# A helical minibinder for a lipocalin-like protein

Our target is a lipocalin-like domain-containing protein from Flavobacteriales. The site is a surface of strands and loops, where exposed aromatic and aliphatic side chains mix with polar ones. An 84-residue minibinder lays two helices across it.

Here is the target: MKKILSLLFLSVILVSCSNDDNDQQPAIENTIIGRWHLVGFEQTVMYEFTATERHTIYSSNGVFGDITTAIPNPNPWVYEGENLVIDLFFGNSSVSVPNFKCNGNVVDLVSESGTTTLFREGYNINNCNE

And here is the starting binder: DKKLRRALKRALRQAQDKYKQDKEVKTENYAEYDYLDKRAKNTSDKKLKATLKYFMKVVKEMIKLIKKQMKLVKAAIKILKALL

This is the structural model for those sequences.
Amino acid sequence: MKKILSLLFLSVILVSCSNDDNDQQPAIENTIIGRWHLVGFEQTVMYEFTATERHTIYSSNGVFGDITTAIPNPNPWVYEGENLVIDLFFGNSSVSVPNFKCNGNVVDLVSESGTTTLFREGYNINNCNE
Amino acid sequence: DKKLRRALKRALRQAQDKYKQDKEVKTENYAEYDYLDKRAKNTSDKKLKATLKYFMKVVKEMIKLIKKQMKLVKAAIKILKALL
Repeated sequence: MKKILSLLFLSVILVSCSNDDNDQQPAIENTIIGRWHLVGFEQTVMYEFTATERHTIYSSNGVFGDITTAIPNPNPWVYEGENLVIDLFFGNSSVSVPNFKCNGNVVDLVSESGTTTLFREGYNINNCNE
Repeated sequence: DKKLRRALKRALRQAQDKYKQDKEVKTENYAEYDYLDKRAKNTSDKKLKATLKYFMKVVKEMIKLIKKQMKLVKAAIKILKALL
């Protein structure tokens, strides 16, 4: 029973990708780049990741501006292997493994200290059953 | 009784994870405040200094919000532990 369910889950994932040449595409489709709500702070914090930096956008009224309204101290980020490394300045960093789900609309940033969950601007997180 | 205890244990783990998340977010905001402060003290550009000071106030209010949430989560953890 459990082995059959595991095989079905794996085969569904492979069918969803559908193209062997595109098996490397999950990193492109599942990208940290974009605008993300922070679970627990949906009305106050938005992260916008560019190709090189995380911008933090605060809201006082639940409406988030564009990147030009972000704190003017963006945090550089890089991948080191599977680790997303965000420079928090002064020798501090955030190190997590991103686990994308719900077609890349939700990401769990899994670290030693716990999991931080982000979801894309405009996505209804209640539709994520993963 | 067994189902209730399992549900309480799950709630406790979720609350502990939330506390850890809030602590990380607070730490990031303290680092942000310090960086904004250092930049504000090191610039002679009056417009930039005013902008940096404005964002220092925003970050300070966010830290207050995080601290309130942490206090509530800590109280919830205490209650959940007492029920187990």

All the structures and outcomes we discuss are computed predictions, and real binding may differ. Each trial makes one swap in the current lead, meaning the best design so far.

## Helix 1 along the strands and loops

For our first swap, R39Y, the model expects binding to fall. The binder's Arg39 hydrogen-bonds to the target's Asn73 and the backbone of Pro72. Tyrosine finds no lasting partner, and the binder's Leu36 also comes away from target Ile71 and Asn73, so the bulky ring may be unsettling nearby packing. We keep the starting design.

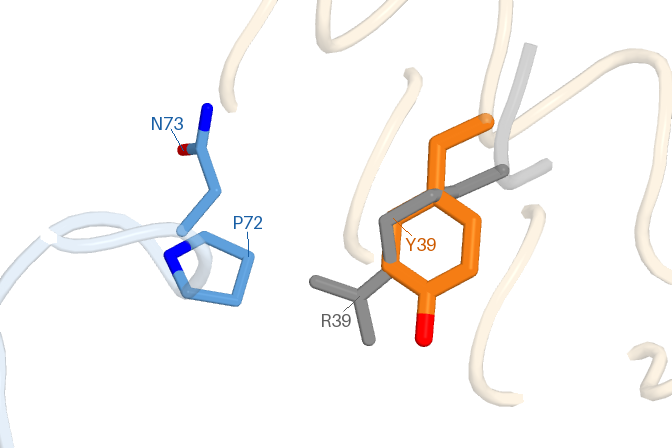
R39Y beside target Pro72 and Asn73, with the old side chain in gray, the new one in orange and target residues in blue. The close-ups each come from a single predicted structure, whose polar contacts are dashed; the discussion ignores those that don't recur across predictions.

A31Y is predicted to render the binder far more potent at binding the target. Alanine only grazes the target's Leu88 and Phe90, whereas tyrosine rests against Leu88 and Asn92 and hydrogen-bonds to the latter. Contacts shift elsewhere too, but the likely gain is a ring that fills unused space and brings a hydroxyl to a polar partner. This variant becomes the current lead.

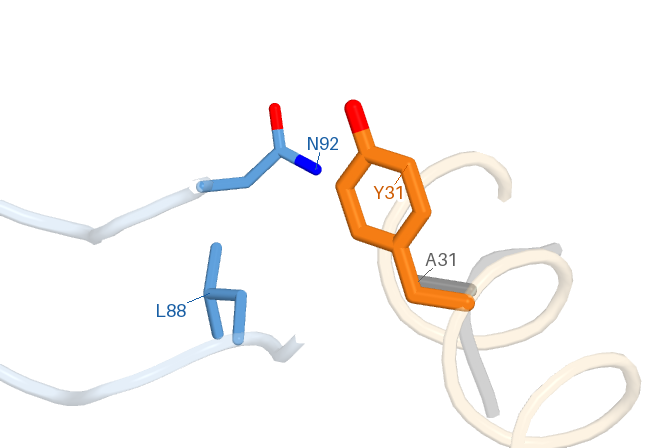
A31Y with target Leu88 and Asn92.

Versus the current lead, the E28G variant is probably the weaker binder. The binder's Glu28 forms a salt bridge with target Arg54 and leans on Leu88. Glycine offers neither interaction, and may also loosen the helix.

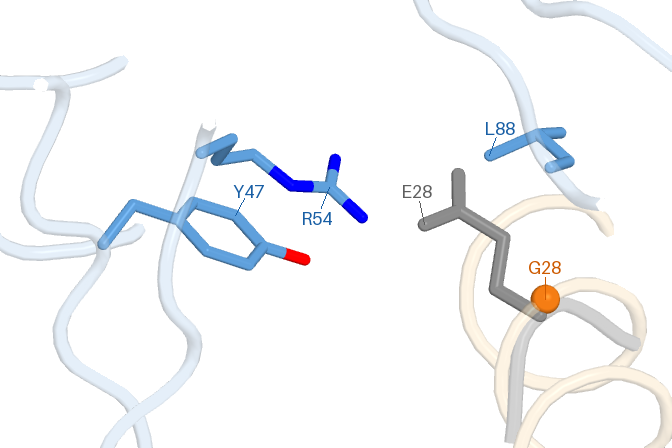
E28G with target Tyr47, Arg54 and Leu88.

For E24I against this target, the prediction is favorable. Glutamate hydrogen-bonds to target Ser113, while isoleucine lies against Ser113 and Gly114. Nearby, the binder's Lys20 reaches target Gly114, and its Gln21 gains Thr116 and a hydrogen bond to the backbone of Thr117. A nonpolar side chain seems to seat this stretch of helix better, and E24I joins A31Y in the current lead.

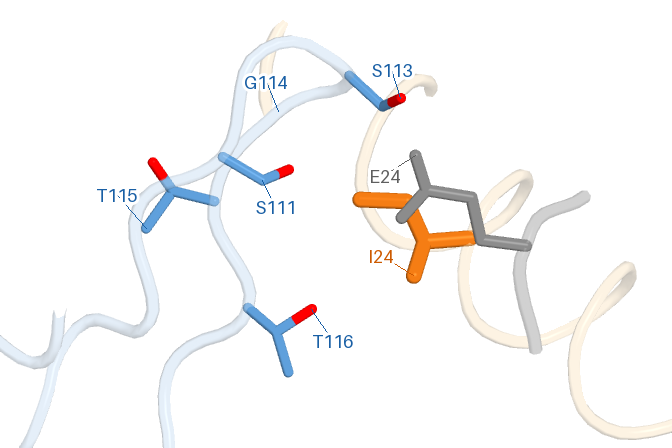
E24I with target Ser113, Gly114 and Thr116.

## Around the target's Ile71 and Pro72

For L52F, on helix 2, the model expects binding to hold. Phenylalanine settles on target Pro72, which leucine only brushes. Helix 1, however, loses hydrogen bonds to target Asn92 and Asn73, perhaps cancelling the gain. Ties leave the current lead unchanged, so leucine stays.

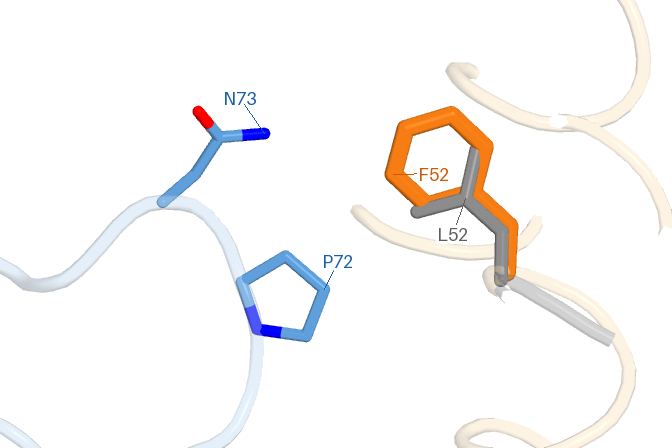
L52F with target Pro72 and Asn73.

F55W, also on helix 2, is predicted to make the binder neither more nor less potent. Both rings cover the target's Ala70, Ile71 and Pro72, so the larger one apparently has nothing to add.

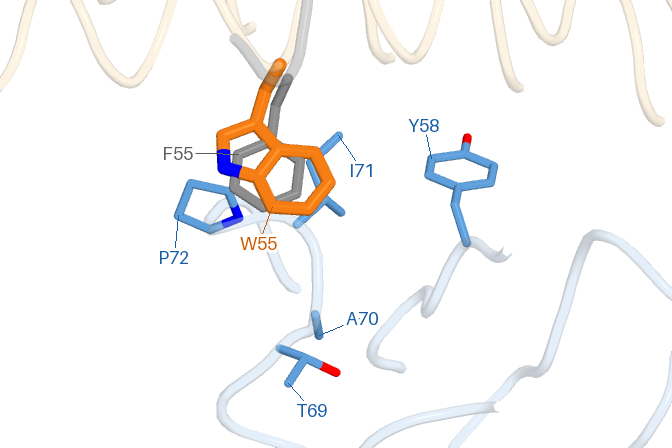
F55W with target Ala70, Ile71 and Pro72.

Compared with the current lead, the R39T variant is probably an equally good binder. Threonine gives up arginine's hydrogen bonds to target Pro72 and Asn73, just as tyrosine does, which suggests those bonds are dispensable. This time the binder's Leu36 keeps its hold on target Ile71. That may account for the difference, although the two swaps are made in different leads.

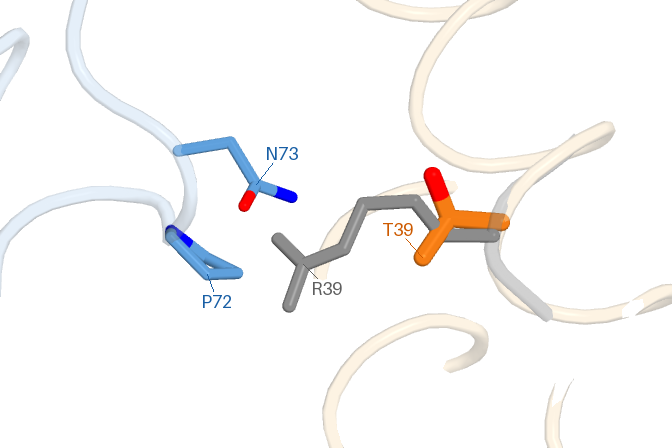
R39T with target Pro72 and Asn73.

For V59Y, the computed effect is unfavorable. This helix 2 valine scarcely reaches target Tyr58 and Ile71. Tyrosine does meet Ile71, but the binder's Glu32 leaves that residue for target Arg54 and Asn75, and the binder's Asn29 and Tyr31 lose their hydrogen bonds. The ring plausibly crowds an arrangement that already fits.

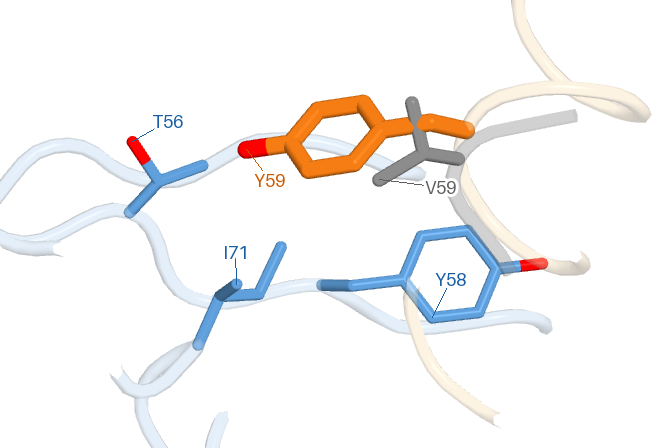
V59Y with target Thr56, Tyr58 and Ile71.

## The loops bearing Phe90, Ser113 and Pro72

For Y35N, on helix 1, the model expects binding to stay level. Tyrosine lies against target Asn73, Phe89 and Phe90. Asparagine keeps both phenylalanines and hydrogen-bonds to the backbone of Leu88, which may offset the hydrogen bonds lost by the binder's Tyr31 and Glu32.

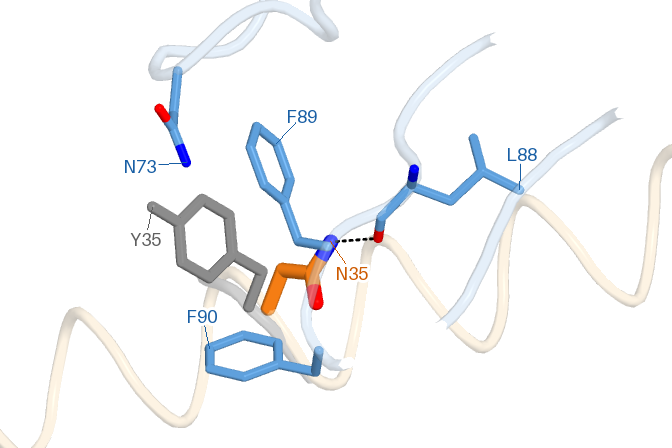
Y35N with target Asn73, Leu88, Phe89 and Phe90.

I24Q is expected to leave the binder less potent. Glutamine loses isoleucine's fit against target Ser113 and Gly114 and merely skims Leu88. The contacts that the binder's Lys20 and Gln21 gain with isoleucine vanish too, strengthening the case for a nonpolar residue here.

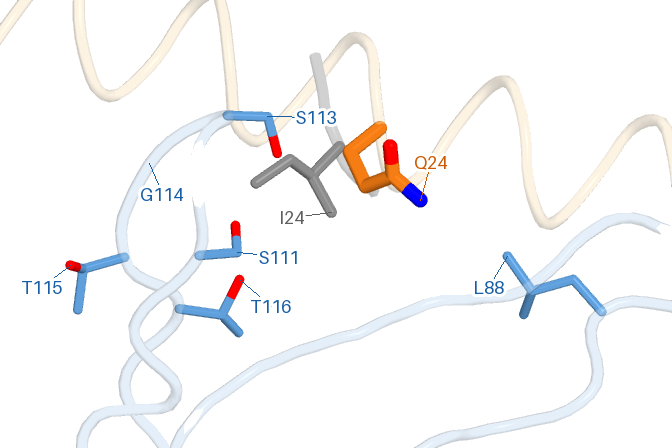
I24Q with target Leu88, Ser113, Gly114 and Thr116.

Set against the current lead, the L52M variant probably binds just as well. Like phenylalanine, methionine makes fuller contact with target Pro72 than leucine does, while the binder's Arg39 loses its hydrogen bonds. Again, contact gained at position 52 seems to be paid for on helix 1.

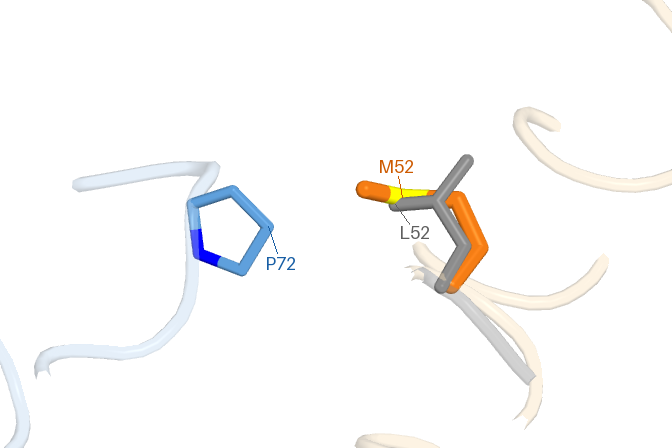
L52M with target Pro72, the old binder laid onto the new pose.

## Helix 1 facing Arg54 and the phenylalanines

For E28L, the prediction is unfavorable. Leucine preserves the contact with target Leu88 but cannot form the salt bridge to Arg54. A few other contacts change as well, but taken with the glycine result, this points to the charge pair as what matters at position 28.

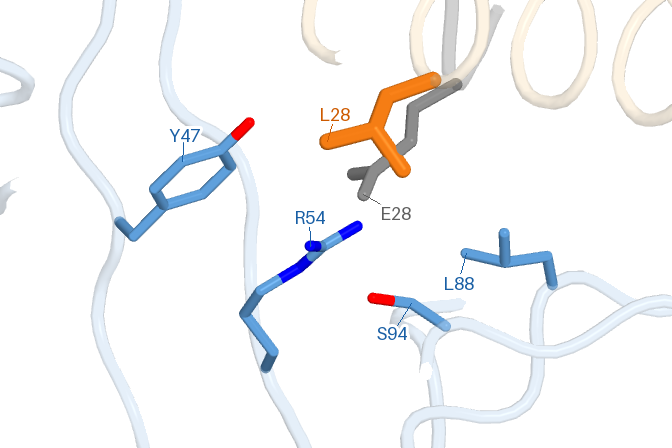
E28L with target Tyr47, Arg54, Leu88 and Ser94.

With Y35M, the model expects binding to hold. Methionine touches the same target residues as tyrosine, namely Asn73, Phe89 and Phe90, so an aromatic ring appears unnecessary here.

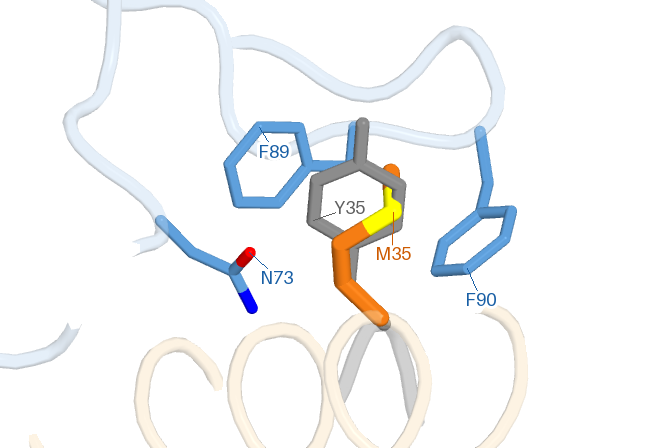
Y35M with target Asn73, Phe89 and Phe90.

D22G renders the binder less potent in the prediction. The binder's Asp22 sits against target Phe41, and glycine has no side chain to take its place. Helix 2 picks up contacts with target Thr44 and Gly40, but the lost packing, a floppier helix 1, or both seem to outweigh them.

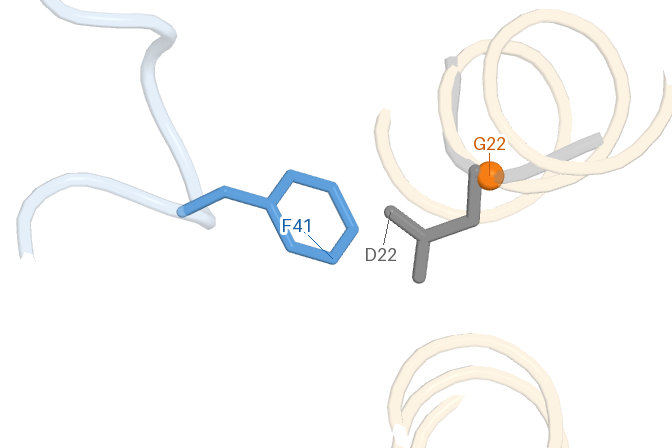
D22G with target Phe41.

Versus the current lead, the Y35A variant is probably an equally good binder. Even alanine reaches target Phe89 and Phe90, though it misses Asn73. The binder's Tyr31 and Glu32 lose hydrogen bonds, and the contacts do not make clear why that costs so little.

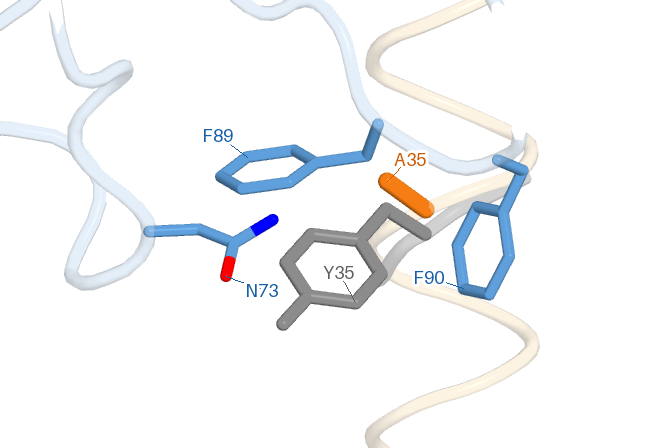
Y35A with target Asn73, Phe89 and Phe90.

For E32W, the prediction is essentially no effect. Glutamate touches target Ile71 and hydrogen-bonds to Asn73, whereas tryptophan spreads over Thr56, Ile71, Asn75 and Phe89. Meanwhile the binder's Gln21 and Tyr31 lose hydrogen bonds, and its Asp22 leaves target Phe41. The broader footprint looks like an even trade.

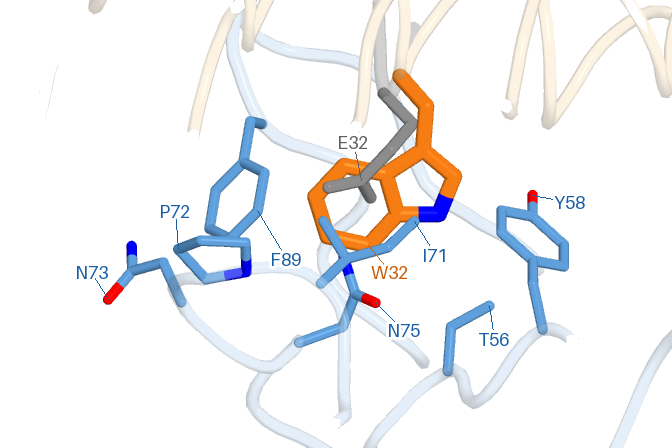
E32W with target Thr56, Ile71, Asn73, Asn75 and Phe89.

For D22E, the model expects binding to stay about the same. Glutamate rests on target Phe41 as aspartate does, suggesting that either length of acidic side chain will serve. We keep aspartate.

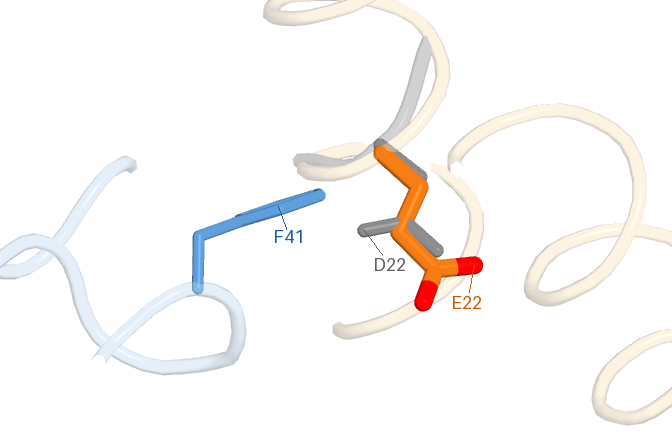
D22E with target Phe41.

## The interface as a whole

The best design overall carries A31Y and E24I, and it is predicted to bind far better than the start, with a confidently modelled interface.

Here is its sequence: DKKLRRALKRALRQAQDKYKQDKIVKTENYYEYDYLDKRAKNTSDKKLKATLKYFMKVVKEMIKLIKKQMKLVKAAIKILKALL

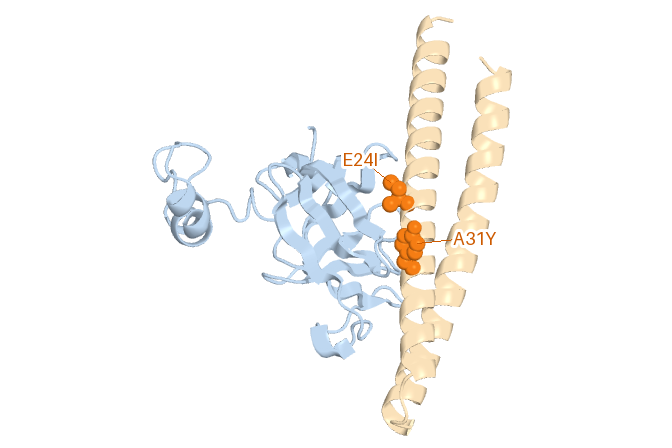
The final complex, with the target in pale blue, the binder in pale orange and the side chains changed by E24I and A31Y as orange spheres.

So what does this target want? On helix 1, the predictions favor tyrosine at position 31 against target Leu88 and Asn92. Its packing may count for more than its hydrogen bond, which several variants lose without penalty. They also favor nonpolar isoleucine at 24 beside target Ser113 and Gly114, glutamate at 28 opposite Arg54, and aspartate or glutamate at 22 against Phe41.

On helix 2, phenylalanine or tryptophan at 55 covers the target's Ala70 to Pro72. The binder's Val58, Met62 and Ile66, along with Val25 on helix 1, supply hydrophobic contact around target Phe41 and Tyr58, though no trial tests them. Binder positions 32, 35 and 52 tolerate the swaps tried without benefiting from them.

The predictions argue against glycine at 22 or 28, removing the charge at 28, glutamate or glutamine at 24, and tyrosine at 39 or 59. Added bulk appears to pay where it fills an open space, and to bring nothing or do harm where it displaces useful contacts.